# Substitutions in a nanobody directed at a Colwellia DUF4878 protein

The target was a DUF4878 domain-containing protein from an unclassified Colwellia, possibly a single domain of it.

Target sequence: MSEKQVATSFFNAIYNEKDIDKAIALSSADFKKEIEKYHTASNVARRLFNMSFDSVSLHTSAKKKQILDNYNIQVTMMIQFTGKRDGNSYKDYKKILLIKNKDQWLVDKLVED

Starting nanobody, numbered sequentially along the chain: EVQLVESGGGLVQAGDSLRLSCTASGRTSSILATAWFRQAPGKEREFVSVIVWANGRTDYADSVRGRFSISADSAKNTVYLQMNSLKPEDTAVYYCAVADPRPRVDIDVESSYAHWGQGTQVTVSS

Modelled complex:
Amino acid sequence: MSEKQVATSFFNAIYNEKDIDKAIALSSADFKKEIEKYHTASNVARRLFNMSFDSVSLHTSAKKKQILDNYNIQVTMMIQFTGKRDGNSYKDYKKILLIKNKDQWLVDKLVED
Amino acid sequence: EVQLVESGGGLVQAGDSLRLSCTASGRTSSILATAWFRQAPGKEREFVSVIVWANGRTDYADSVRGRFSISADSAKNTVYLQMNSLKPEDTAVYYCAVADPRPRVDIDVESSYAHWGQGTQVTVSS
Repeated sequence: MSEKQVATSFFNAIYNEKDIDKAIALSSADFKKEIEKYHTASNVARRLFNMSFDSVSLHTSAKKKQILDNYNIQVTMMIQFTGKRDGNSYKDYKKILLIKNKDQWLVDKLVED
Repeated sequence: EVQLVESGGGLVQAGDSLRLSCTASGRTSSILATAWFRQAPGKEREFVSVIVWANGRTDYADSVRGRFSISADSAKNTVYLQMNSLKPEDTAVYYCAVADPRPRVDIDVESSYAHWGQGTQVTVSS
């Protein structure tokens, strides 16, 4: 899976599928520990990401792939969320870091501005 | 200083395979990563693939993922690009380039790469 596909599958699992185990499977070991604290996909959405939707369309809008000091290939990616809650349309954005481990892209953390 | 020489280009038919080589000479112990870029006629040069020397990690442009494979032979100071299932759209001059060690290297940006080969032509006929 490409980094774009992993990012969209991760957020689709949280917001549309309500499947926290699928989101964990797409996460690094460190990010898995963060996600597990919330127990449910709905709690991850509300408490970790501070965003709630009944359903959402996902669009990757910006990415920057880099080799960093530890010689790892990483990408910072901006994700646009377009969705509904209580009949009203909302847009929001998140910046995330993905890392590549043994040819597998994994969501590693939420990046603050 | 580092010098880079590409080889292995040629004319092939769609569906064929071709292997490019990029051999480095000079101060090769300071290379962080080797990348392939390509430039089709009338288009900007675009990223194809990269390999990190220290740990063998790789990445690919989406247009070639699953068809191209990058590898390295440290004994020969050579990086290979194995190109399978070639398409007419792969027709381009292929360049290898190397990045010097530094804290952050943007993979698909030409200015990240300090030294460039002169290129080898790949032509894929339908």

All structures and binding changes described here came from computational modelling, and none was measured.

## 1. Positions 106 and 107

Changing the nanobody's aspartate 106 to tryptophan and isoleucine 107 to glutamine, both in CDR3, greatly reduced predicted binding relative to the starting design. Asp106 had hydrogen-bonded to target Gln66, while Ile107 had paired its backbone with target Lys65 and packed against residues including Ile67 and Ile73. A polar glutamine may have suited that hydrophobic patch poorly, but the variant had no reliable binding pose to examine.

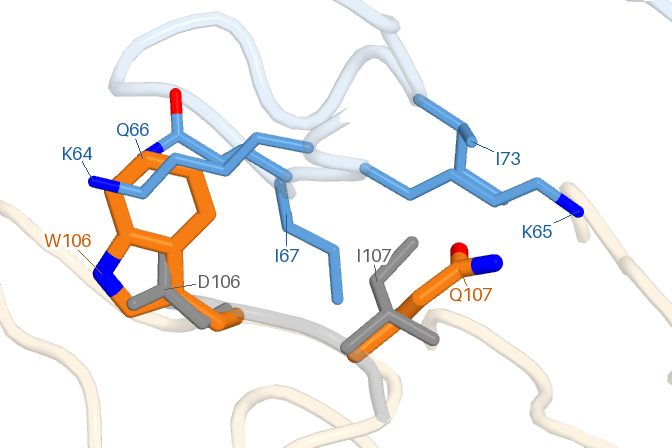
Aspartate 106 to tryptophan and isoleucine 107 to glutamine, laid onto the earlier pose near target Lys65, Gln66 and Ile67, with old side chains gray, new ones orange and target residues blue. The close-ups each come from a single predicted structure, whose polar contacts are dashed; the text goes by what most predictions agree on, which may be fewer bonds.

## 2. Positions 32 and 54

Leucine 32 to asparagine in CDR1, with alanine 54 to proline in CDR2, was predicted to be strongly deleterious. Both original residues had rested against target Tyr71, and Leu32 also against target Ile67. No dependable complex emerged, perhaps because asparagine removed hydrophobic surface or proline constrained the loop.

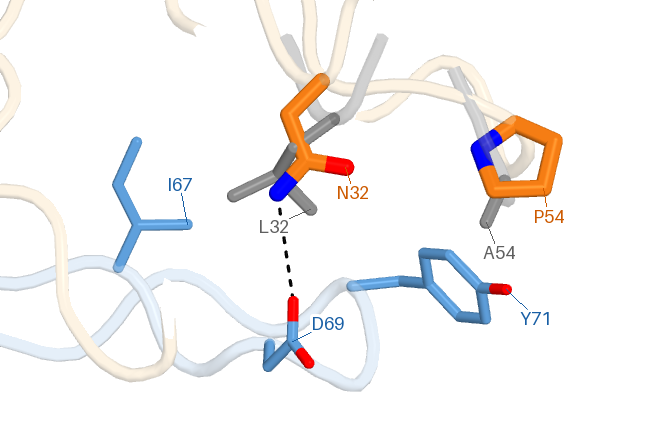
Leucine 32 to asparagine and alanine 54 to proline, beside target Ile67, Asp69 and Tyr71.

## 3. Positions 32, 54 and 103

The next variant combined leucine 32 to arginine, alanine 54 to methionine and, in CDR3, proline 103 to tyrosine. Its predicted effect was strongly negative. Pro103 had formed a backbone hydrogen bond with target Asp69, and the other substitutions brought charge and bulk toward target Ile67 and Tyr71. Crowding was plausible, although the model could not place the nanobody with confidence.

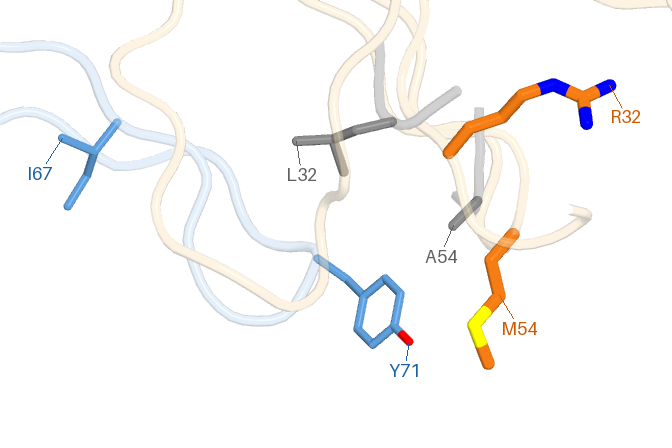
Leucine 32 to arginine and alanine 54 to methionine, near target Ile67 and Tyr71.

## 4. Positions 55 and 103

Asparagine 55 to tyrosine in CDR2, together with proline 103 to histidine, was predicted to impair binding. Asn55 had hydrogen-bonded to the backbone of target Tyr71, a short-range contact that a large ring would probably struggle to reproduce. With the pose uncertain, the role of His103 remained unknown, and the starting design stayed the current lead.

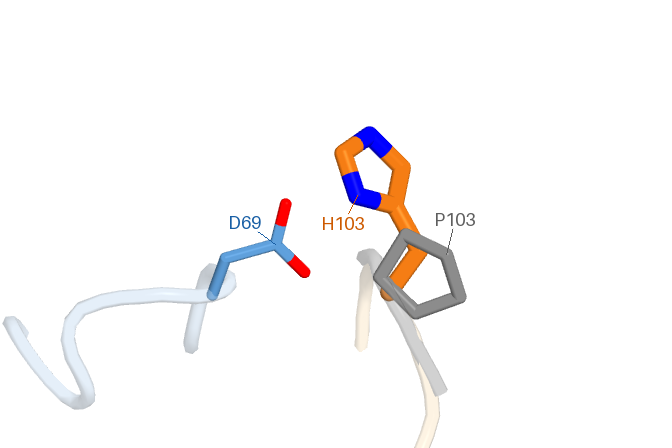
Proline 103 to histidine, next to target Asp69.

## 5. Positions 55, 58 and 106

Predicted binding was improved by asparagine 55 to serine and threonine 58 to lysine in CDR2, combined with aspartate 106 to tyrosine. The compact Ser55 kept the hydrogen bond to the backbone of target Tyr71 and also packed against that residue. Lys58 preserved its backbone's bond to target Lys100. Tyr106 exchanged the hydrogen bond to target Gln66 for packing on Lys64 and Gln66, whose long side chains can support an aromatic ring.

Nearby, the nanobody's Leu32 and Ala54 left target Tyr71, Arg57 moved against it, and Ile107 lost contact with target Ile73. No single substitution could be credited, and all three entered the current lead.

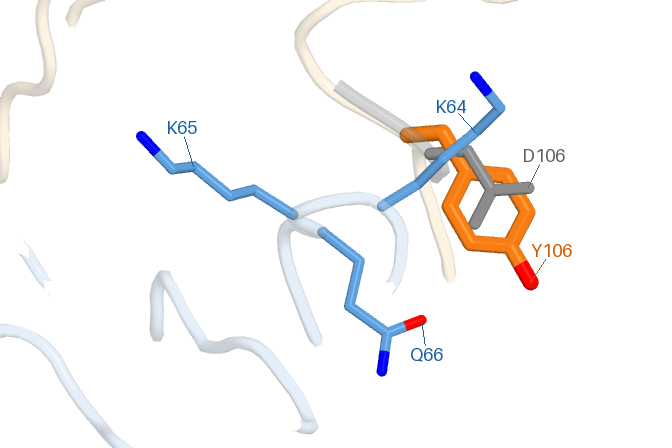
Aspartate 106 to tyrosine, alongside target Lys64, Lys65 and Gln66.

## 6. Positions 59 and 103

Aspartate 59 to asparagine in CDR2, paired with proline 103 to valine, was far inferior by the score. Asp59 had formed salt bridges with target Lys65 and Lys100. Asparagine has nearly the same shape but no charge, so lost electrostatic attraction was a reasonable explanation. No trustworthy pose was obtained, however, and Val103 may have contributed.

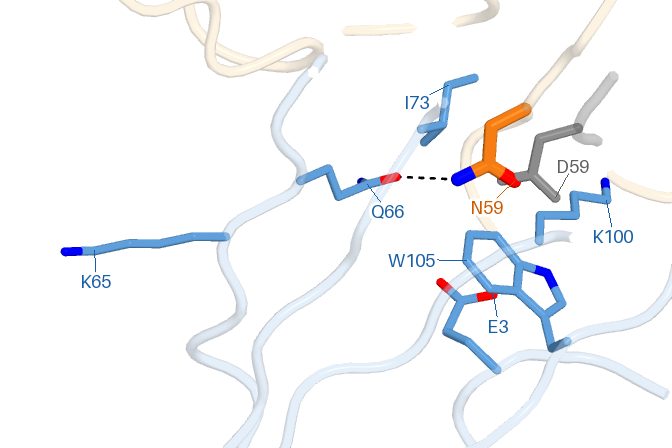
Aspartate 59 to asparagine, among target Glu3, Lys65, Lys100 and Trp105.

## 7. Positions 102, 106 and 108

Three CDR3 substitutions, arginine 102 to glutamate, tyrosine 106 to histidine and aspartate 108 to phenylalanine, sharply reduced predicted binding. The backbone of Arg102 had bonded to target Asn70, Tyr106 had covered target Lys64 and Gln66, and Asp108 had only grazed Lys64. Charge reversal near target Asp69 or the smaller ring at 106 could have been responsible, but the binding mode was too uncertain to tell.

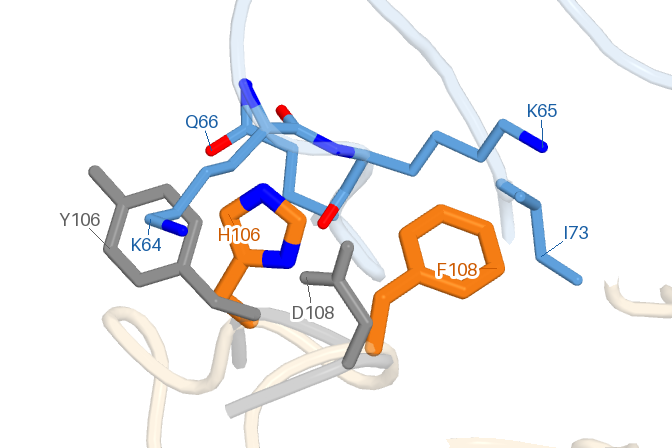
Tyrosine 106 to histidine and aspartate 108 to phenylalanine, laid onto the earlier pose near target Lys64, Lys65 and Gln66.

## 8. Positions 52, 55 and 57

Within CDR2, valine 52 to isoleucine, serine 55 to threonine and arginine 57 to lysine were predicted to impair binding severely. Val52 had nestled against target Ile67, Tyr71 and Ile73, with Ser55 also on Tyr71, while Arg57 had hydrogen-bonded to target Asn72 and the Lys100 backbone. These conservative changes left no credible pose, suggesting little tolerance for extra bulk at 52 or 55, or for lysine at 57.

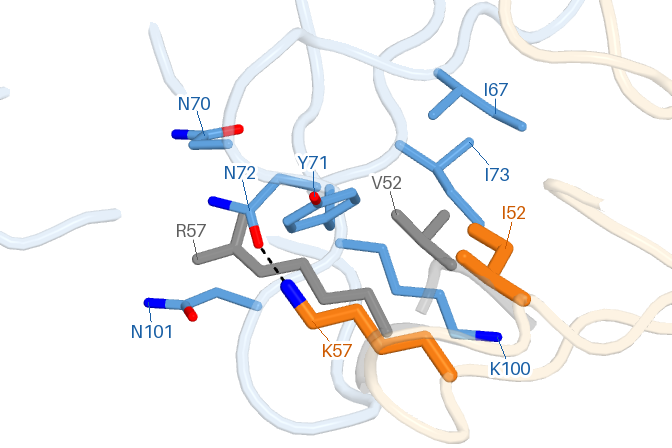
Valine 52 to isoleucine and arginine 57 to lysine, near target Ile67, Tyr71, Asn72, Ile73 and Lys100.

## 9. Positions 57 and 109

Arginine 57 to serine, with valine 109 to threonine in CDR3, was predicted to be beneficial. Ser57 gave up arginine's hydrogen bond to target Asn72 but still packed on Asn72 and Ile73, and its hydroxyl bonded to the backbones of target Ile73 and Lys100. Thr109 turned valine's packing against target Lys64 into a hydrogen bond.

The nanobody's Ser55 and Lys58 also gained bonds through their backbones to target Lys102, and Lys58 reached target Asp103, although Val52 lost contact with target Tyr71. The shorter side chain at 57 may have let CDR2 settle closer. This variant became the current lead.

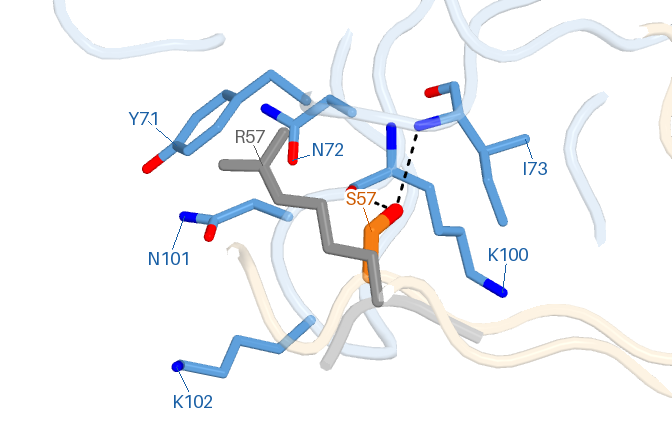
Arginine 57 to serine, beside target Asn72, Ile73, Lys100 and Lys102.

## 10. Positions 59 and 103

The predicted effect of aspartate 59 to isoleucine with proline 103 to tyrosine was strongly negative. Ile59 packed on target Gln66, Ile73 and Trp105 and removed a like-charge approach to target Glu3, but forfeited the salt bridges to Lys65 and Lys100. Tyr103 lost the backbone bond to target Asp69, and Ser55 lost its bond to target Lys102. The added packing apparently did not compensate for these polar contacts.

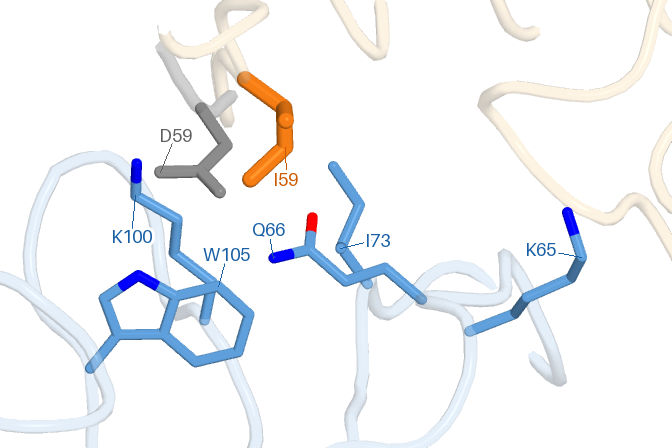
Aspartate 59 to isoleucine, among target Lys65, Gln66, Ile73, Lys100 and Trp105.

## 11. Positions 55 and 105

Serine 55 to aspartate, combined with valine 105 to leucine in CDR3, greatly reduced predicted binding. Leu105 retained valine's backbone pairing and packing with target Ile67. Asp55, in contrast, lost its hydrogen bonds and only brushed target Tyr71 and Asn72, while neighbouring Ser57 lost its bonds to the target backbone. This pointed toward aspartate, which, unlike serine, normally cannot donate a side-chain hydrogen bond to a backbone carbonyl.

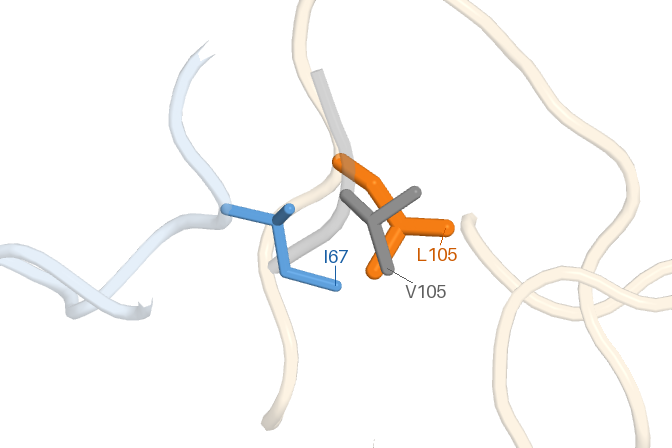
Valine 105 to leucine, next to target Ile67.

## 12. Positions 57, 102 and 107

A variant carrying serine 57 to lysine, arginine 102 to leucine and isoleucine 107 to glutamate was far inferior to the current lead by the score. It replaced the small hydroxyl that had bonded to the backbones of target Ile73 and Lys100, and put a charge where Ile107 had met target Ile67 and Ile73. Either could have been disruptive, but without a convincing pose neither could be separated from the effect of Leu102.

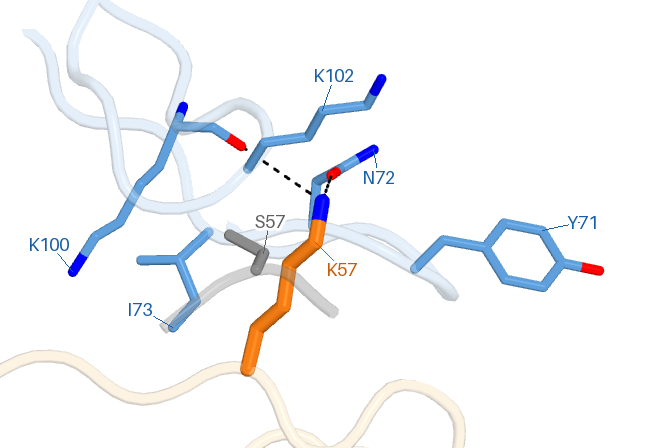
Serine 57 to lysine, near target Asn72, Ile73, Lys100 and Lys102.

## 13. Positions 57 and 107

Serine 57 to aspartate with isoleucine 107 to lysine was predicted to be highly deleterious. The charges were the reverse of those in the preceding variant, yet the complex again could not be modelled reliably. The sign of the charge may have mattered less than the loss of the hydroxyl at 57 or of hydrophobic packing at 107.

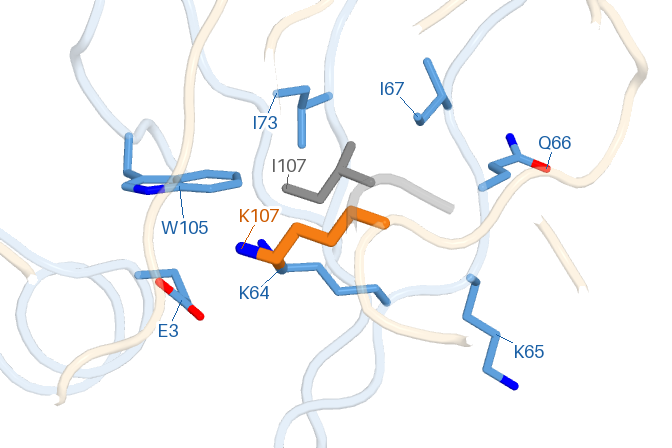
Isoleucine 107 to lysine, among target Lys65, Gln66, Ile67 and Ile73.

## 14. Positions 32 and 55

Predicted binding fell steeply with leucine 32 to phenylalanine and serine 55 to aspartate. Phe32 kept leucine's contacts with target Ile67 and Asn70, whereas Asp55 lost its hold on target Tyr71. The bonds from Ser57 to target Ile73 and from Lys58 to target Lys102 also disappeared. Similar disruption with a different companion substitution strengthened the inference that Asp55 unsettled CDR2.

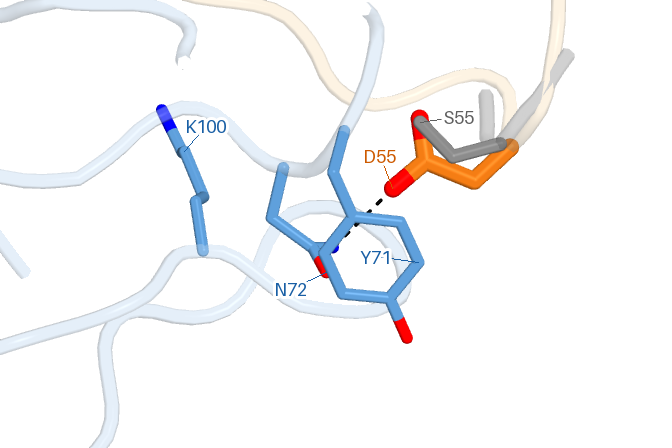
Serine 55 to aspartate, near target Tyr71, Asn72 and Lys100.

## 15. Positions 58 and 59

Lysine 58 to glutamine and aspartate 59 to phenylalanine were together predicted to impair binding greatly. Gln58 preserved the bonds from its backbone to target Lys100 and Lys102. Phe59 packed on target Lys65 and Trp105 but could form no salt bridges, and Ser55 lost its bond to target Lys102. As with asparagine and isoleucine, the missing carboxylate at 59 was the likeliest cause.

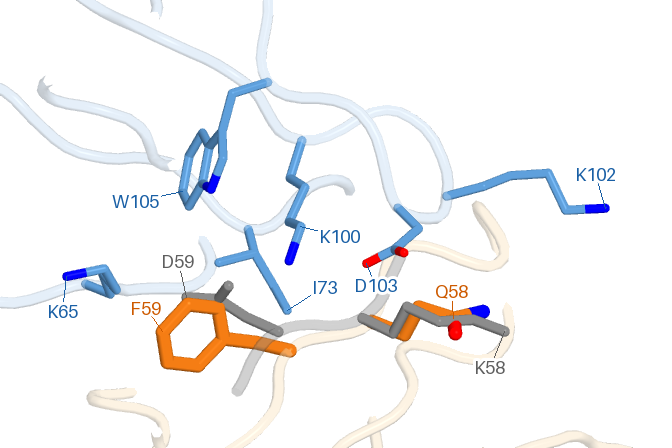
Lysine 58 to glutamine and aspartate 59 to phenylalanine, near target Lys65, Lys100, Asp103 and Trp105.

## 16. Positions 102, 103 and 112

In CDR3, arginine 102 to lysine, proline 103 to arginine and serine 112 to glutamate improved predicted binding. The nanobody's Lys102 and Arg103 kept their predecessors' backbone bonds to target Asn70 and Asp69, respectively. Position 112 made no stable contact before or after, and Leu32 lost its packing on target Ile67. These contacts did not explain the gain, though added positive charge near target Asp69 may have helped. All three substitutions were carried into the current lead.

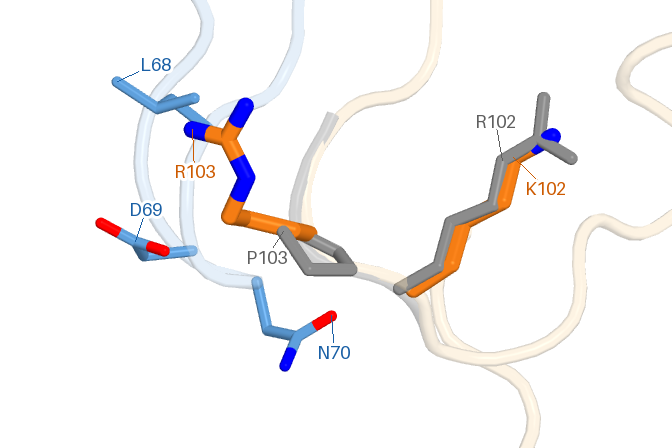
Arginine 102 to lysine and proline 103 to arginine, beside target Leu68, Asp69 and Asn70.

## 17. Positions 55, 57 and 106

Serine 55 to asparagine, serine 57 to leucine and tyrosine 106 to aspartate had a negative predicted effect. The restored Asn55 and Asp106 hydrogen-bonded to the target's Tyr71 backbone and Gln66, respectively, and Ala54 returned to Tyr71. Leu57 packed on target Ile73 and Lys102 but lacked serine's bonds to the target backbone. Lys58 also lost its contacts with target Lys102 and Asp103, suggesting that larger side chains held CDR2 away. The current lead was retained.

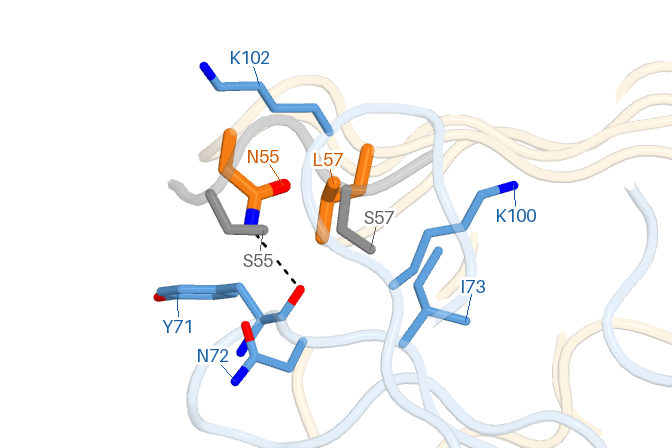
Serine 55 to asparagine and serine 57 to leucine, near target Tyr71, Ile73, Lys100 and Lys102.

## The resulting design

Variant 16 was the best overall, with a confidently modelled interface and predicted binding far above that of the starting nanobody. It had accumulated Ser55, Ser57, Lys58, Lys102, Arg103, Tyr106, Thr109 and Glu112.

Final sequence: EVQLVESGGGLVQAGDSLRLSCTASGRTSSILATAWFRQAPGKEREFVSVIVWASGSKDYADSVRGRFSISADSAKNTVYLQMNSLKPEDTAVYYCAVADPKRRVYIDTESEYAHWGQGTQVTVSS

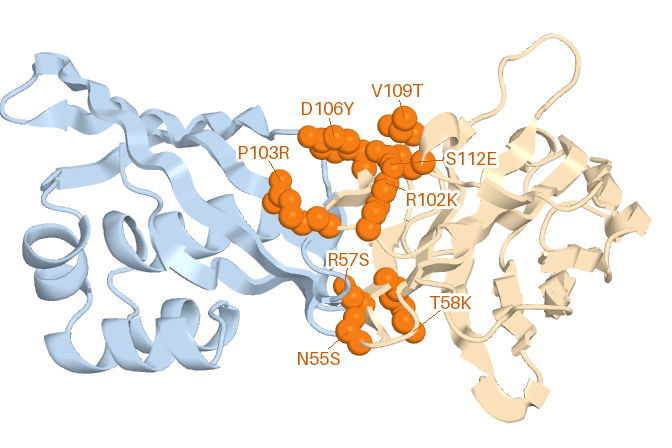
The whole final complex, with the target pale blue, the nanobody pale orange and side chains that differ from the start as orange spheres.

## What the predictions favored

Because substitutions were always made in groups, preferences at individual positions remained inferences. The predictions favored a CDR3 running along target residues 64 to 70, with the backbones of nanobody positions 103, 105 and 107 paired to target Asp69, Ile67 and Lys65. Hydrophobic Val52, Val105 and Ile107 covered the target's Ile67–Ile73 patch, and Arg104 lay on target Gln66 and Leu68. The best design also had basic residues at 102 and 103, an aromatic Tyr106 over target Lys64 and Gln66, and a hydroxyl at 109 for target Lys64.

In CDR2, the predictions favored small hydrogen-bond donors at 55 and 57, where serines reached the backbones of target Tyr71, Ile73 and Lys100. Position 58 bound mainly through its backbone, while position 59 appeared to need a negative charge between target Lys65 and Lys100. The changes to avoid, on this evidence, were neutralizing Asp59, placing aspartate or a large ring at 55, replacing Ser57 with a bulky or charged residue, and making position 107 polar or charged.